An antibody Fv against a toxin-antitoxin translational repressor

An aspartate sits at the very end of a strand, just where the chain turns through a glycine and an alanine and comes back with a pair of isoleucines. That turn lies within the site we are considering, on the cytotoxic translational repressor of a toxin-antitoxin stability system. The structures and outcomes here are all predictions, with no affinity experiment behind them.

The target sequence: MNEVVYTRKAAKQLRRIQPVDSKAIRNECNKLTGMPNCSNVKALTNHEYQYRLRVGNFRVFFNFDGAICIVTIEEVKKRDERTY

The starting Fv: VH: DVQLQESGPSLVKPSQTLSLTCSVTGDFFDFVTYSWIRKFPGNRLEYMGYVSSSGSTFYNPSLKSRISITRDTSKNQYYLDLNSVTTEDTATYYCANLPEGYWGQGTLVTVSA VL: DIVLTQSPATLSVTPGNSVSLSCRASQSIGRNLHWYQQKSHESPRLLIKAATTKISGIPSRFSGSGSGTDFTLSINSVETEDFGMYFCQQGLTQPVTFGGGTKLEIK

Folding the sequences together gives this model.
Amino acid sequence: MNEVVYTRKAAKQLRRIQPVDSKAIRNECNKLTGMPNCSNVKALTNHEYQYRLRVGNFRVFFNFDGAICIVTIEEVKKRDERTY
Amino acid sequence: DVQLQESGPSLVKPSQTLSLTCSVTGDFFDFVTYSWIRKFPGNRLEYMGYVSSSGSTFYNPSLKSRISITRDTSKNQYYLDLNSVTTEDTATYYCANLPEGYWGQGTLVTVSA
Amino acid sequence: DIVLTQSPATLSVTPGNSVSLSCRASQSIGRNLHWYQQKSHESPRLLIKAATTKISGIPSRFSGSGSGTDFTLSINSVETEDFGMYFCQQGLTQPVTFGGGTKLEIK
Repeated sequence: MNEVVYTRKAAKQLRRIQPVDSKAIRNECNKLTGMPNCSNVKALTNHEYQYRLRVGNFRVFFNFDGAICIVTIEEVKKRDERTY
Repeated sequence: DVQLQESGPSLVKPSQTLSLTCSVTGDFFDFVTYSWIRKFPGNRLEYMGYVSSSGSTFYNPSLKSRISITRDTSKNQYYLDLNSVTTEDTATYYCANLPEGYWGQGTLVTVSA
Repeated sequence: DIVLTQSPATLSVTPGNSVSLSCRASQSIGRNLHWYQQKSHESPRLLIKAATTKISGIPSRFSGSGSGTDFTLSINSVETEDFGMYFCQQGLTQPVTFGGGTKLEIK
């Protein structure tokens, strides 16, 4: 039973996102209370952050501290769609 | 801006209970877990435990029969009680929010007869 | 408990030179390793979390690397304000544990 917290950087990024998308992102992040057993999560290698959660056209980057039961939302970014 | 400040007595006698308060000001604390950590003479750090926003606790097994960590959410205060202290409990005590790296200034507690 | 072993215990360096500080875990902790700086009479300052995530406001000369059991904090072109104690901390497995520290001092 993890707590999900947002960095100031992530919170600022969420404020720039349309309210409907921001709400959807926060709702999906709340499911990270179930780490490490979560769907739509990918462990990252060679990356600044440990994990990524996909929410529609957005990617949520987060770190997980199991010893204190905390998920920290570090960044929220829109997927790059130029190459599709 | 989040600020943490420890307060309490600086001198405690052996066999007494060490009681400290962490006062938190700022915006981020409503959804975070707060930890107590101590630094002994000689720079050794020991994690003591946490209390979560829901009131769940963890105590280091080395301390669990002596330690209690509690929260008063209406005051944004977090409390450490360490029972039956000895001179080996002399240390600087910190409260911290570990994921964001906010630490209080620390308070030195000396246990002496 | 997971033991974190930091080396060297003391590292003497001339400002302007680069250094690497080592932290080794007694078992794999993935990327769950955090780096702190602590100067005399100050509280610990978080520099790097999750092996590589730099905290906002930390100078670019600091970087972290490693995974599993071997981790490195690198400081490019050490500045006089960088002298002090450096600690690693793991947060994967209860209880949270800290390394014994590396003292970075002027040569």

Numbering runs sequentially along each chain. Binder residues are called heavy or light, and all others belong to the target.

At the outset, heavy S53 and S54 hydrogen bond to target E3. Heavy V32 rests on V5, while heavy T33, Y50 and P99 cover the isoleucines I68 and I70. Light N32, G91, L92 and Q94 hydrogen bond along the turn, from F64 through that aspartate, D65, to A67. Light R31 and T53 bond to backbone in the loop spanning L44 to Y49, light A50 lies against Q50, and light K49 forms a salt bridge with E74.

A script chooses the substitutions. Each variant is built on the best design so far, which we call the reference, and is compared with it.

1. We take heavy V32→S, in CDR-H1, where the valine packs against target V5. In this variant, predicted recognition of the target is better, and it becomes the reference. The serine gives up the V5 contact and hydrogen bonds to E3. A hydroxyl is a natural partner for a carboxylate, and here that pairing seems worth more than a small hydrophobic contact.

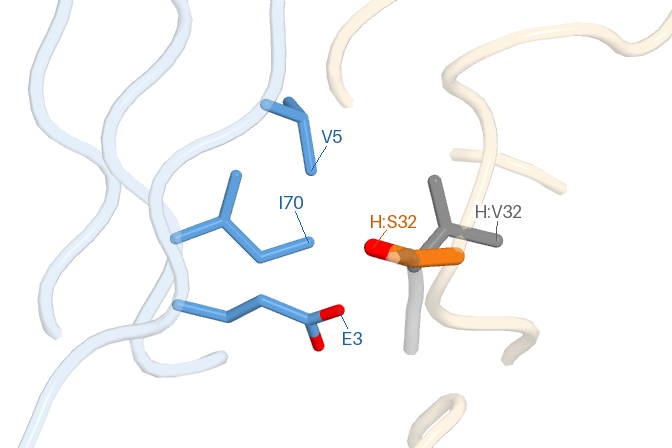
Heavy V32→S beside target E3, V5 and I70, with the old side chain in gray, the new one in orange and target residues in blue. Only one of the repeated predictions is pictured each time, with dashes for its possible hydrogen bonds; the discussion ignores those that don't recur across predictions.

2. Let's talk about light A50→M + V96→L. The alanine, in CDR-L2, lies against target Q50, and the valine, in CDR-L3, only grazes A67 and I68. The pair hurts predicted binding badly, so the reference stays. The model cannot place the binder with confidence, leaving no new contacts to read. Both side chains grow, which makes crowding plausible, but this variant cannot tell us which is responsible.

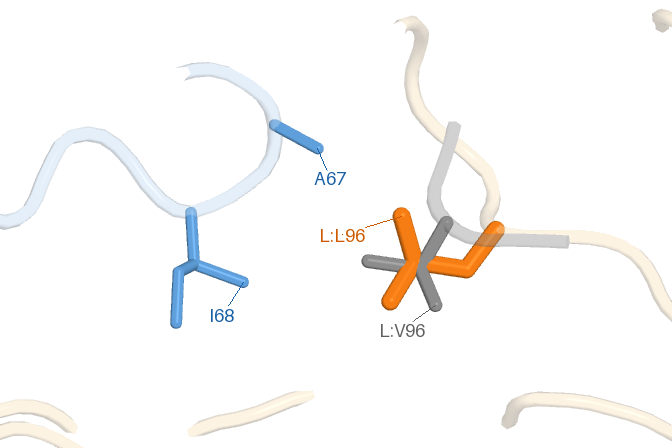
Light V96→L with target A67 and I68.

3. We take heavy P99→A, in CDR-H3, where the proline packs against target I68. This substitution disfavors binding in the model and is dropped. The alanine contacts I70 instead. A proline ring offers more nonpolar surface than a methyl group and also restrains the backbone, so the loss may involve both the I68 contact and the shape of the loop.

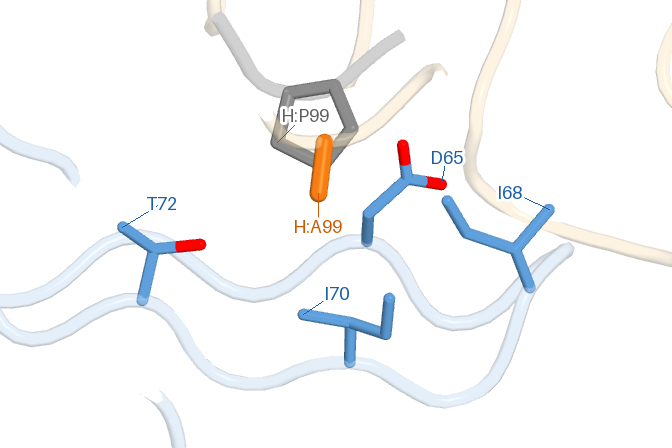
Heavy P99→A with target D65, I68, I70 and T72.

4. We take heavy F31→N + light G91→R. The phenylalanine, in CDR-H1, has no consistent target contact, while the glycine, in CDR-L3, bonds backbone to backbone with G66 and A67. Predicted binding is enhanced, and both substitutions enter the reference. The arginine keeps those backbone bonds, lies along D65 and forms a salt bridge with it. Light N32 also picks up its bond to D65 again, whereas heavy N31 merely brushes E3 and V5. The charge pair is the likelier explanation, though the two substitutions are not separated.

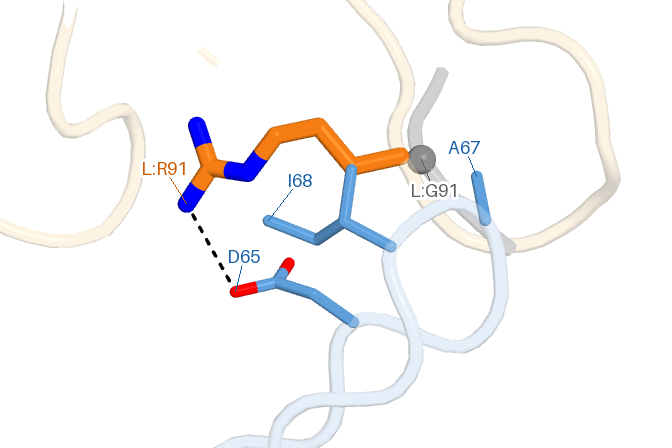
Light G91→R with target D65, A67 and I68.

5. We take heavy S52→G + F58→N, both in CDR-H2. The serine lightly touches target E3, and the phenylalanine makes no lasting contact. The computed result is weaker binding, and we keep the reference. The new residues have much the same contacts as the old, and heavy D27 even gains a salt bridge with R8, so the contacts do not explain the loss. Glycine might loosen the loop that faces E3.

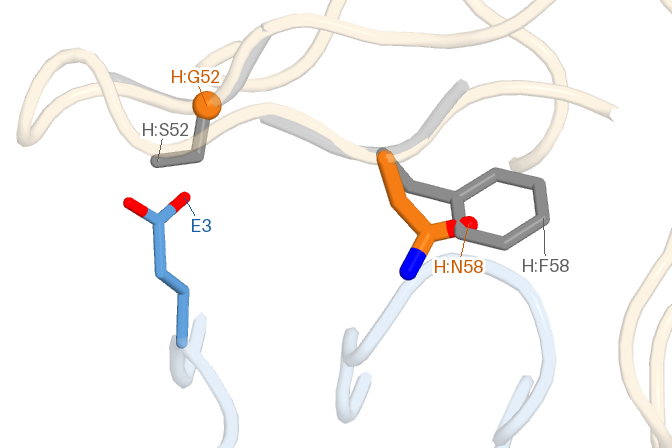
Heavy S52→G + F58→N with target E3.

6. We take heavy E100→V + light N32→D. The glutamate, in CDR-H3, skims target T7 and T72. The asparagine, in CDR-L1, hydrogen bonds to D65 and the backbone of F64. In this variant, predicted recognition is far poorer, and it is discarded. No reliable placement emerges. Aspartate lacks the amide donor of asparagine and would bring negative charge up against D65, a reasonable suspicion, although the heavy substitution may contribute too.

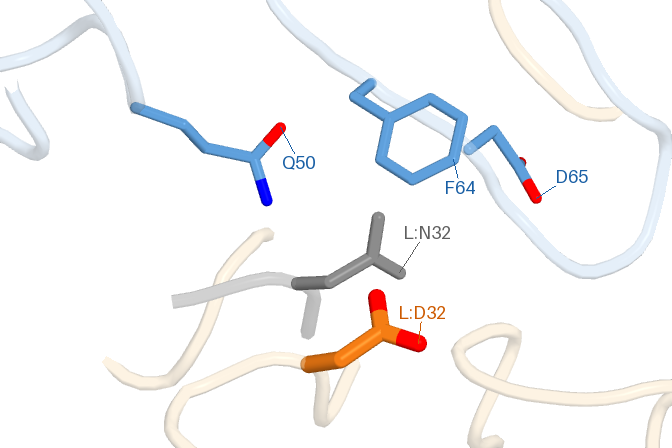
Light N32→D with target Q50, F64 and D65.

7. Let's talk about heavy E100→I + light R31→F. Again the glutamate is only just in reach of target T7 and T72, while the arginine, in CDR-L1, bonds to the backbone of H47 and Y49. The pair does great harm to predicted binding and is set aside. The arrangement of the complex becomes uncertain. Phenylalanine cannot donate hydrogen bonds to backbone carbonyls as arginine does. Still, this variant and the previous one both put a branched hydrophobic residue at heavy 100, which could be a shared cause.

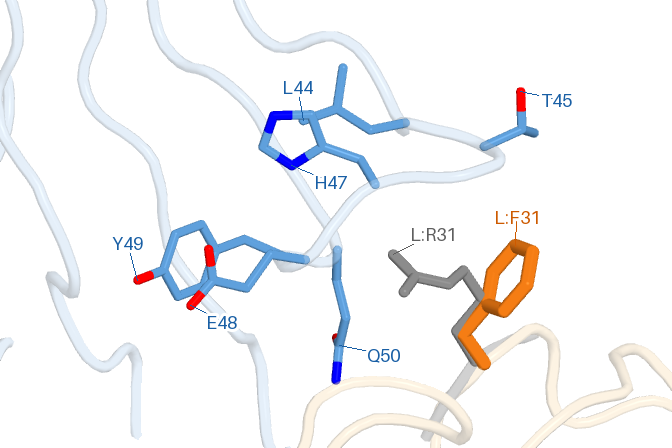
Light R31→F, laid onto the earlier design's pose, with the target stretch from L44 to Q50.

8. We take light V96→L by itself, where the valine sits at the edge of contact with target A67 and I68. The substitution strongly disfavors predicted binding, and the reference stands. The model finds no dependable docking. Leucine is just one carbon larger but branches farther from the backbone, so it may fit poorly beside the turn or within the Fv. This substitution could be enough to account for variant 2.

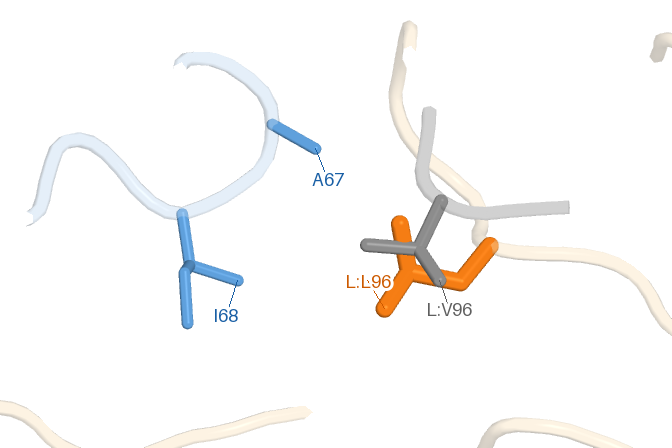
Light V96→L with target A67 and I68.

9. We take heavy S52→Y + light T53→K. The serine brushes target E3, and the threonine, in CDR-L2, packs on E48 and bonds to its backbone. Predicted binding is greatly diminished, and neither is kept. Yet the tyrosine lies against E3, C69 and I70 and bonds to the backbone of I68 and C69. The lysine contacts E48 and Y49 and forms a salt bridge with E48, although the threonine's backbone bond is gone. These contacts give no clear account of the loss. Perhaps the larger side chains are accommodated only with strain.

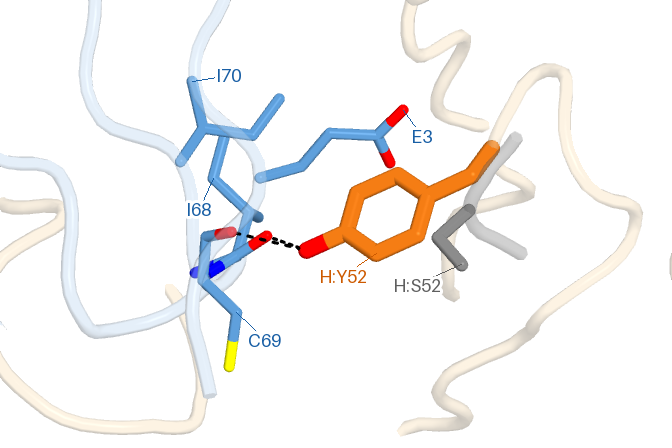
Heavy S52→Y with target E3, I68, C69 and I70.

10. We take heavy F28→L + light L92→T. The phenylalanine, in CDR-H1, rests on target R8. The leucine, in CDR-L3, packs against F64 and bonds through its backbone to A67. Computed binding is essentially unaltered, so the reference remains. Both packing contacts disappear, but the threonine keeps the backbone bond and heavy D27 gains a salt bridge with R8. Either that packing matters little or the new bridge makes up for it.

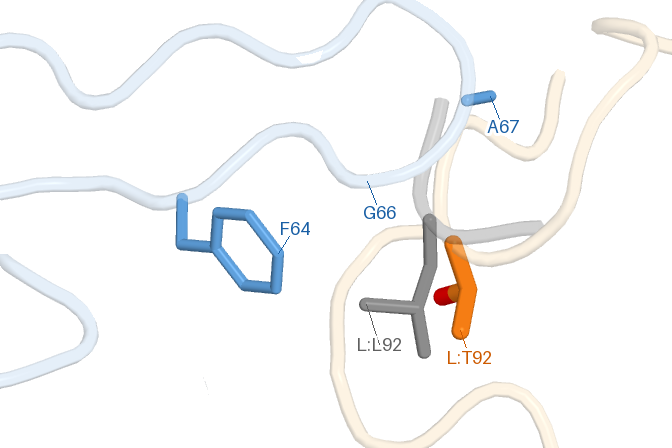
Light L92→T with target F64, G66 and A67.

11. We take heavy F29→M + light Q94→Y. The phenylalanine, in CDR-H1, covers target V5 and T7, and the glutamine, in CDR-L3, lies on A67 and bonds to its backbone. In this variant, modelled recognition is much poorer, and it is rejected. The methionine is left just grazing R8. The tyrosine still packs on A67 but loses the hydrogen bond, while heavy Y50 gains one to the backbone of I68. Losing either the aromatic packing or the amide's bond could explain the result.

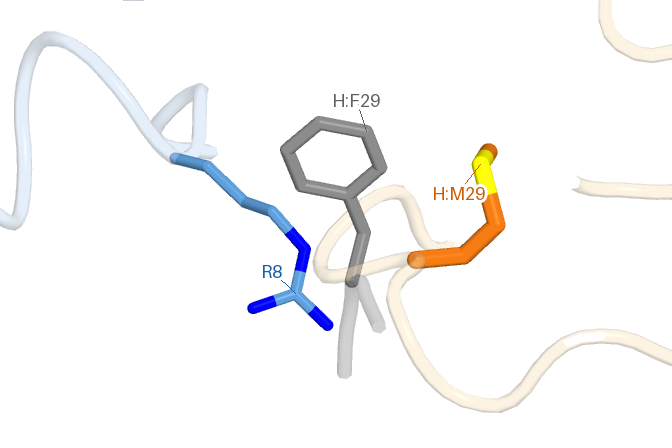
Heavy F29→M with target R8, the old binder laid onto the new pose.

12. Let's talk about light A50→M + L92→N. In the current reference, the alanine makes only slight contact with target E48 and Q50, and the leucine packs on F64 and bonds to the A67 backbone. The pair helps predicted binding and becomes the reference. The methionine reaches across Q50 and N63, while the asparagine only skims G66 and A67. The longer side chain plausibly fills space that alanine leaves empty, though we cannot divide the credit. This also points further toward light V96→L as the trouble in variant 2.

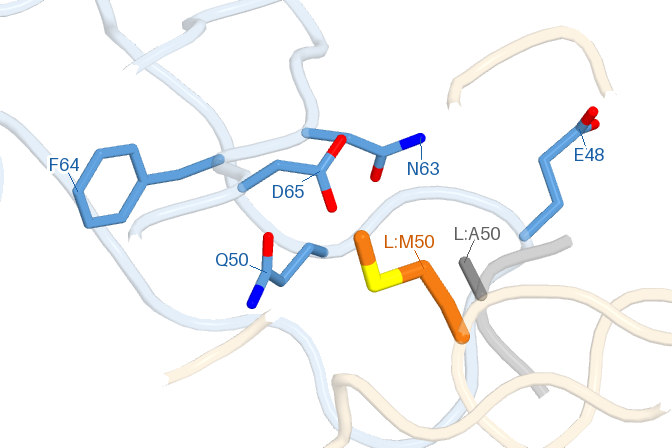
Light A50→M with target E48, Q50, N63, F64 and D65.

13. We take light N32→W + T93→L. The asparagine bonds to target D65 and the F64 backbone, and the threonine, in CDR-L3, just reaches A67. Together they heavily disfavor predicted binding and are not carried forward. The binder has no trustworthy position in the model. A bulky indole is unlikely to reproduce the bonds of a small amide, though the leucine may share the blame.

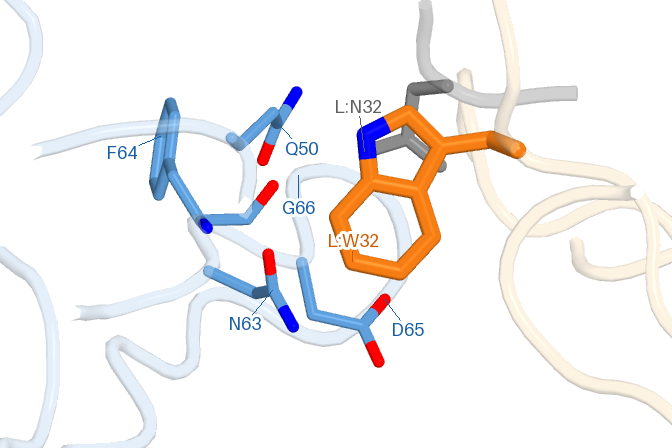
Light N32→W with target Q50 and N63 through G66.

14. We take heavy F58→N + light V96→L. The phenylalanine has no regular partner on the target, and the valine lightly touches A67 and I68. Predicted binding is sharply diminished, and the reference holds. This time we can see the leucine packing on I68. Heavy P99 gains contact with I70, light R31 with the E48 backbone and light M50 with D65, but heavy S52 and S54 lose their bonds to E3. The leucine may shift the binder's seating, which would fit its poor showing in variants 2 and 8, though heavy F58→N could also disturb CDR-H2.

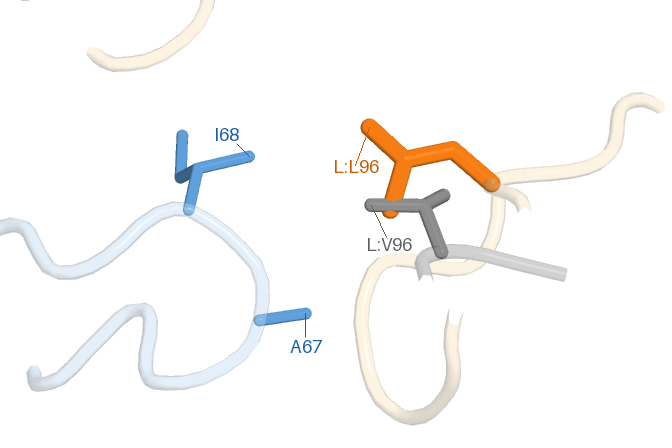
Light V96→L with target A67 and I68.

15. We take heavy N31→D + light M50→I. The asparagine grazes target V5, and the methionine lies across Q50 and N63. Computed binding is about the same, and we stay with the reference. The aspartate likewise grazes V5, and the isoleucine covers both Q50 and N63. Light 50 therefore seems to accept more than one sizeable aliphatic shape.

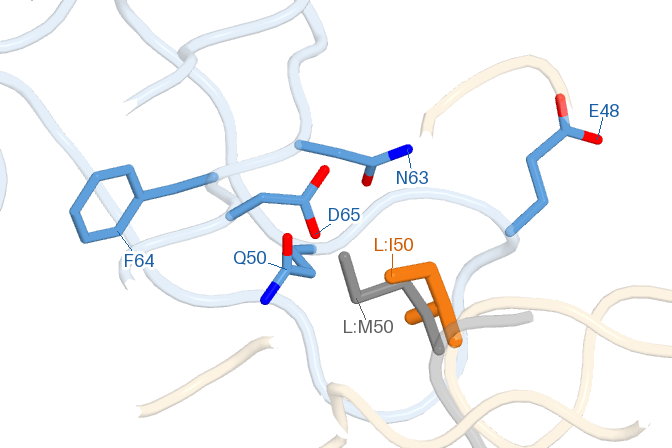
Light M50→I with target E48, Q50, N63, F64 and D65.

16. We take heavy F28→H + light N32→H. The phenylalanine bonds through its backbone to target R8, and the asparagine bonds to D65 and the F64 backbone. In this variant, predicted recognition is far poorer, so it is dropped. Heavy H28 retains only a faint contact with R8. Light H32 keeps the F64 bond but trades D65 for Q50. Heavy E100 also moves away from the like charge of E74, which evidently does not rescue the design. Losing the D65 bond is a plausible cause, since every replacement of light N32 fares badly, though always alongside another substitution.

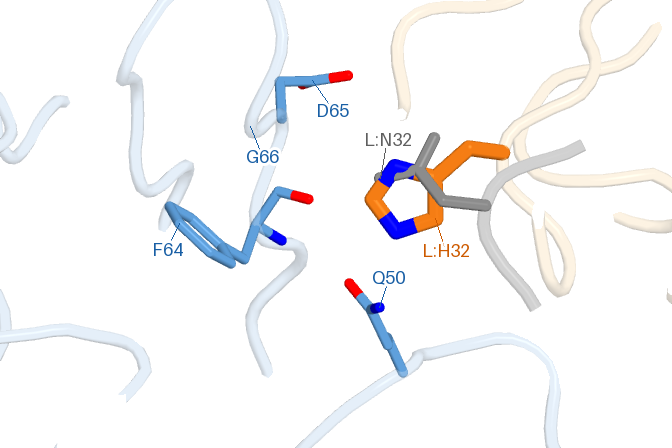
Light N32→H with target Q50, F64, D65 and G66.

The best design overall is variant 12, carrying heavy F31→N + V32→S and light A50→M + G91→R + L92→N. It is predicted to bind far better than the start, with a confidently modelled interface.

Its sequence: VH: DVQLQESGPSLVKPSQTLSLTCSVTGDFFDNSTYSWIRKFPGNRLEYMGYVSSSGSTFYNPSLKSRISITRDTSKNQYYLDLNSVTTEDTATYYCANLPEGYWGQGTLVTVSA VL: DIVLTQSPATLSVTPGNSVSLSCRASQSIGRNLHWYQQKSHESPRLLIKMATTKISGIPSRFSGSGSGTDFTLSINSVETEDFGMYFCQQRNTQPVTFGGGTKLEIK

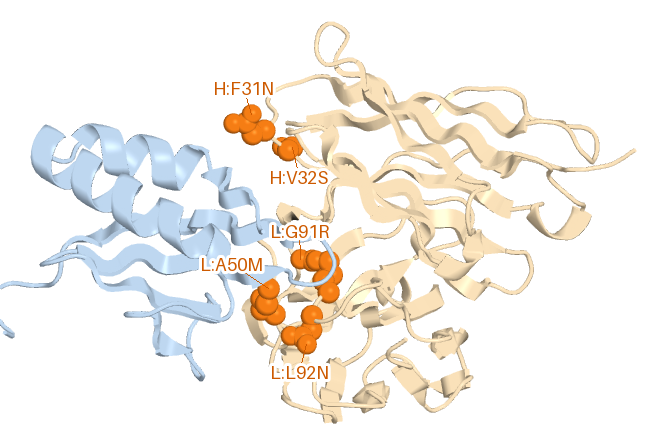
The whole final complex, with the target in pale blue, the binder in pale orange and side chains that differ from the start as orange spheres.

So what does this target want? At the turn from F64 to A67, the predictions favor well-placed hydrogen bonding: amides at light 32 and 94, and an arginine at light 91 that pairs with D65 while its backbone holds G66 and A67. E3 is best served by small hydroxyl residues. Heavy V32→S is the only isolated gain, although in the final model the bonds to E3 come from heavy S52, S53 and S54.

The predictions also favor proline at heavy 99, which covers I68 and I70 together with heavy Y50 and T33, and methionine or isoleucine at light 50 over Q50 and N63. Around the rim, the best design keeps light R31 and T53 on the loop backbone, light K49 against E74, heavy F29 on T7 and R8, and heavy D27 paired with R8. Heavy 31 and light 92 appear more tolerant.

The clearest thing to avoid is leucine at light 96, followed by alanine at heavy 99. Paired substitutions also argue, less directly, against replacing light N32, light R31 or heavy S52, and against branched hydrophobic residues at heavy 100. Extra contacts alone are a poor guide here, and the predictions favor additions that leave the hydrogen bonds to E3 and D65 in place.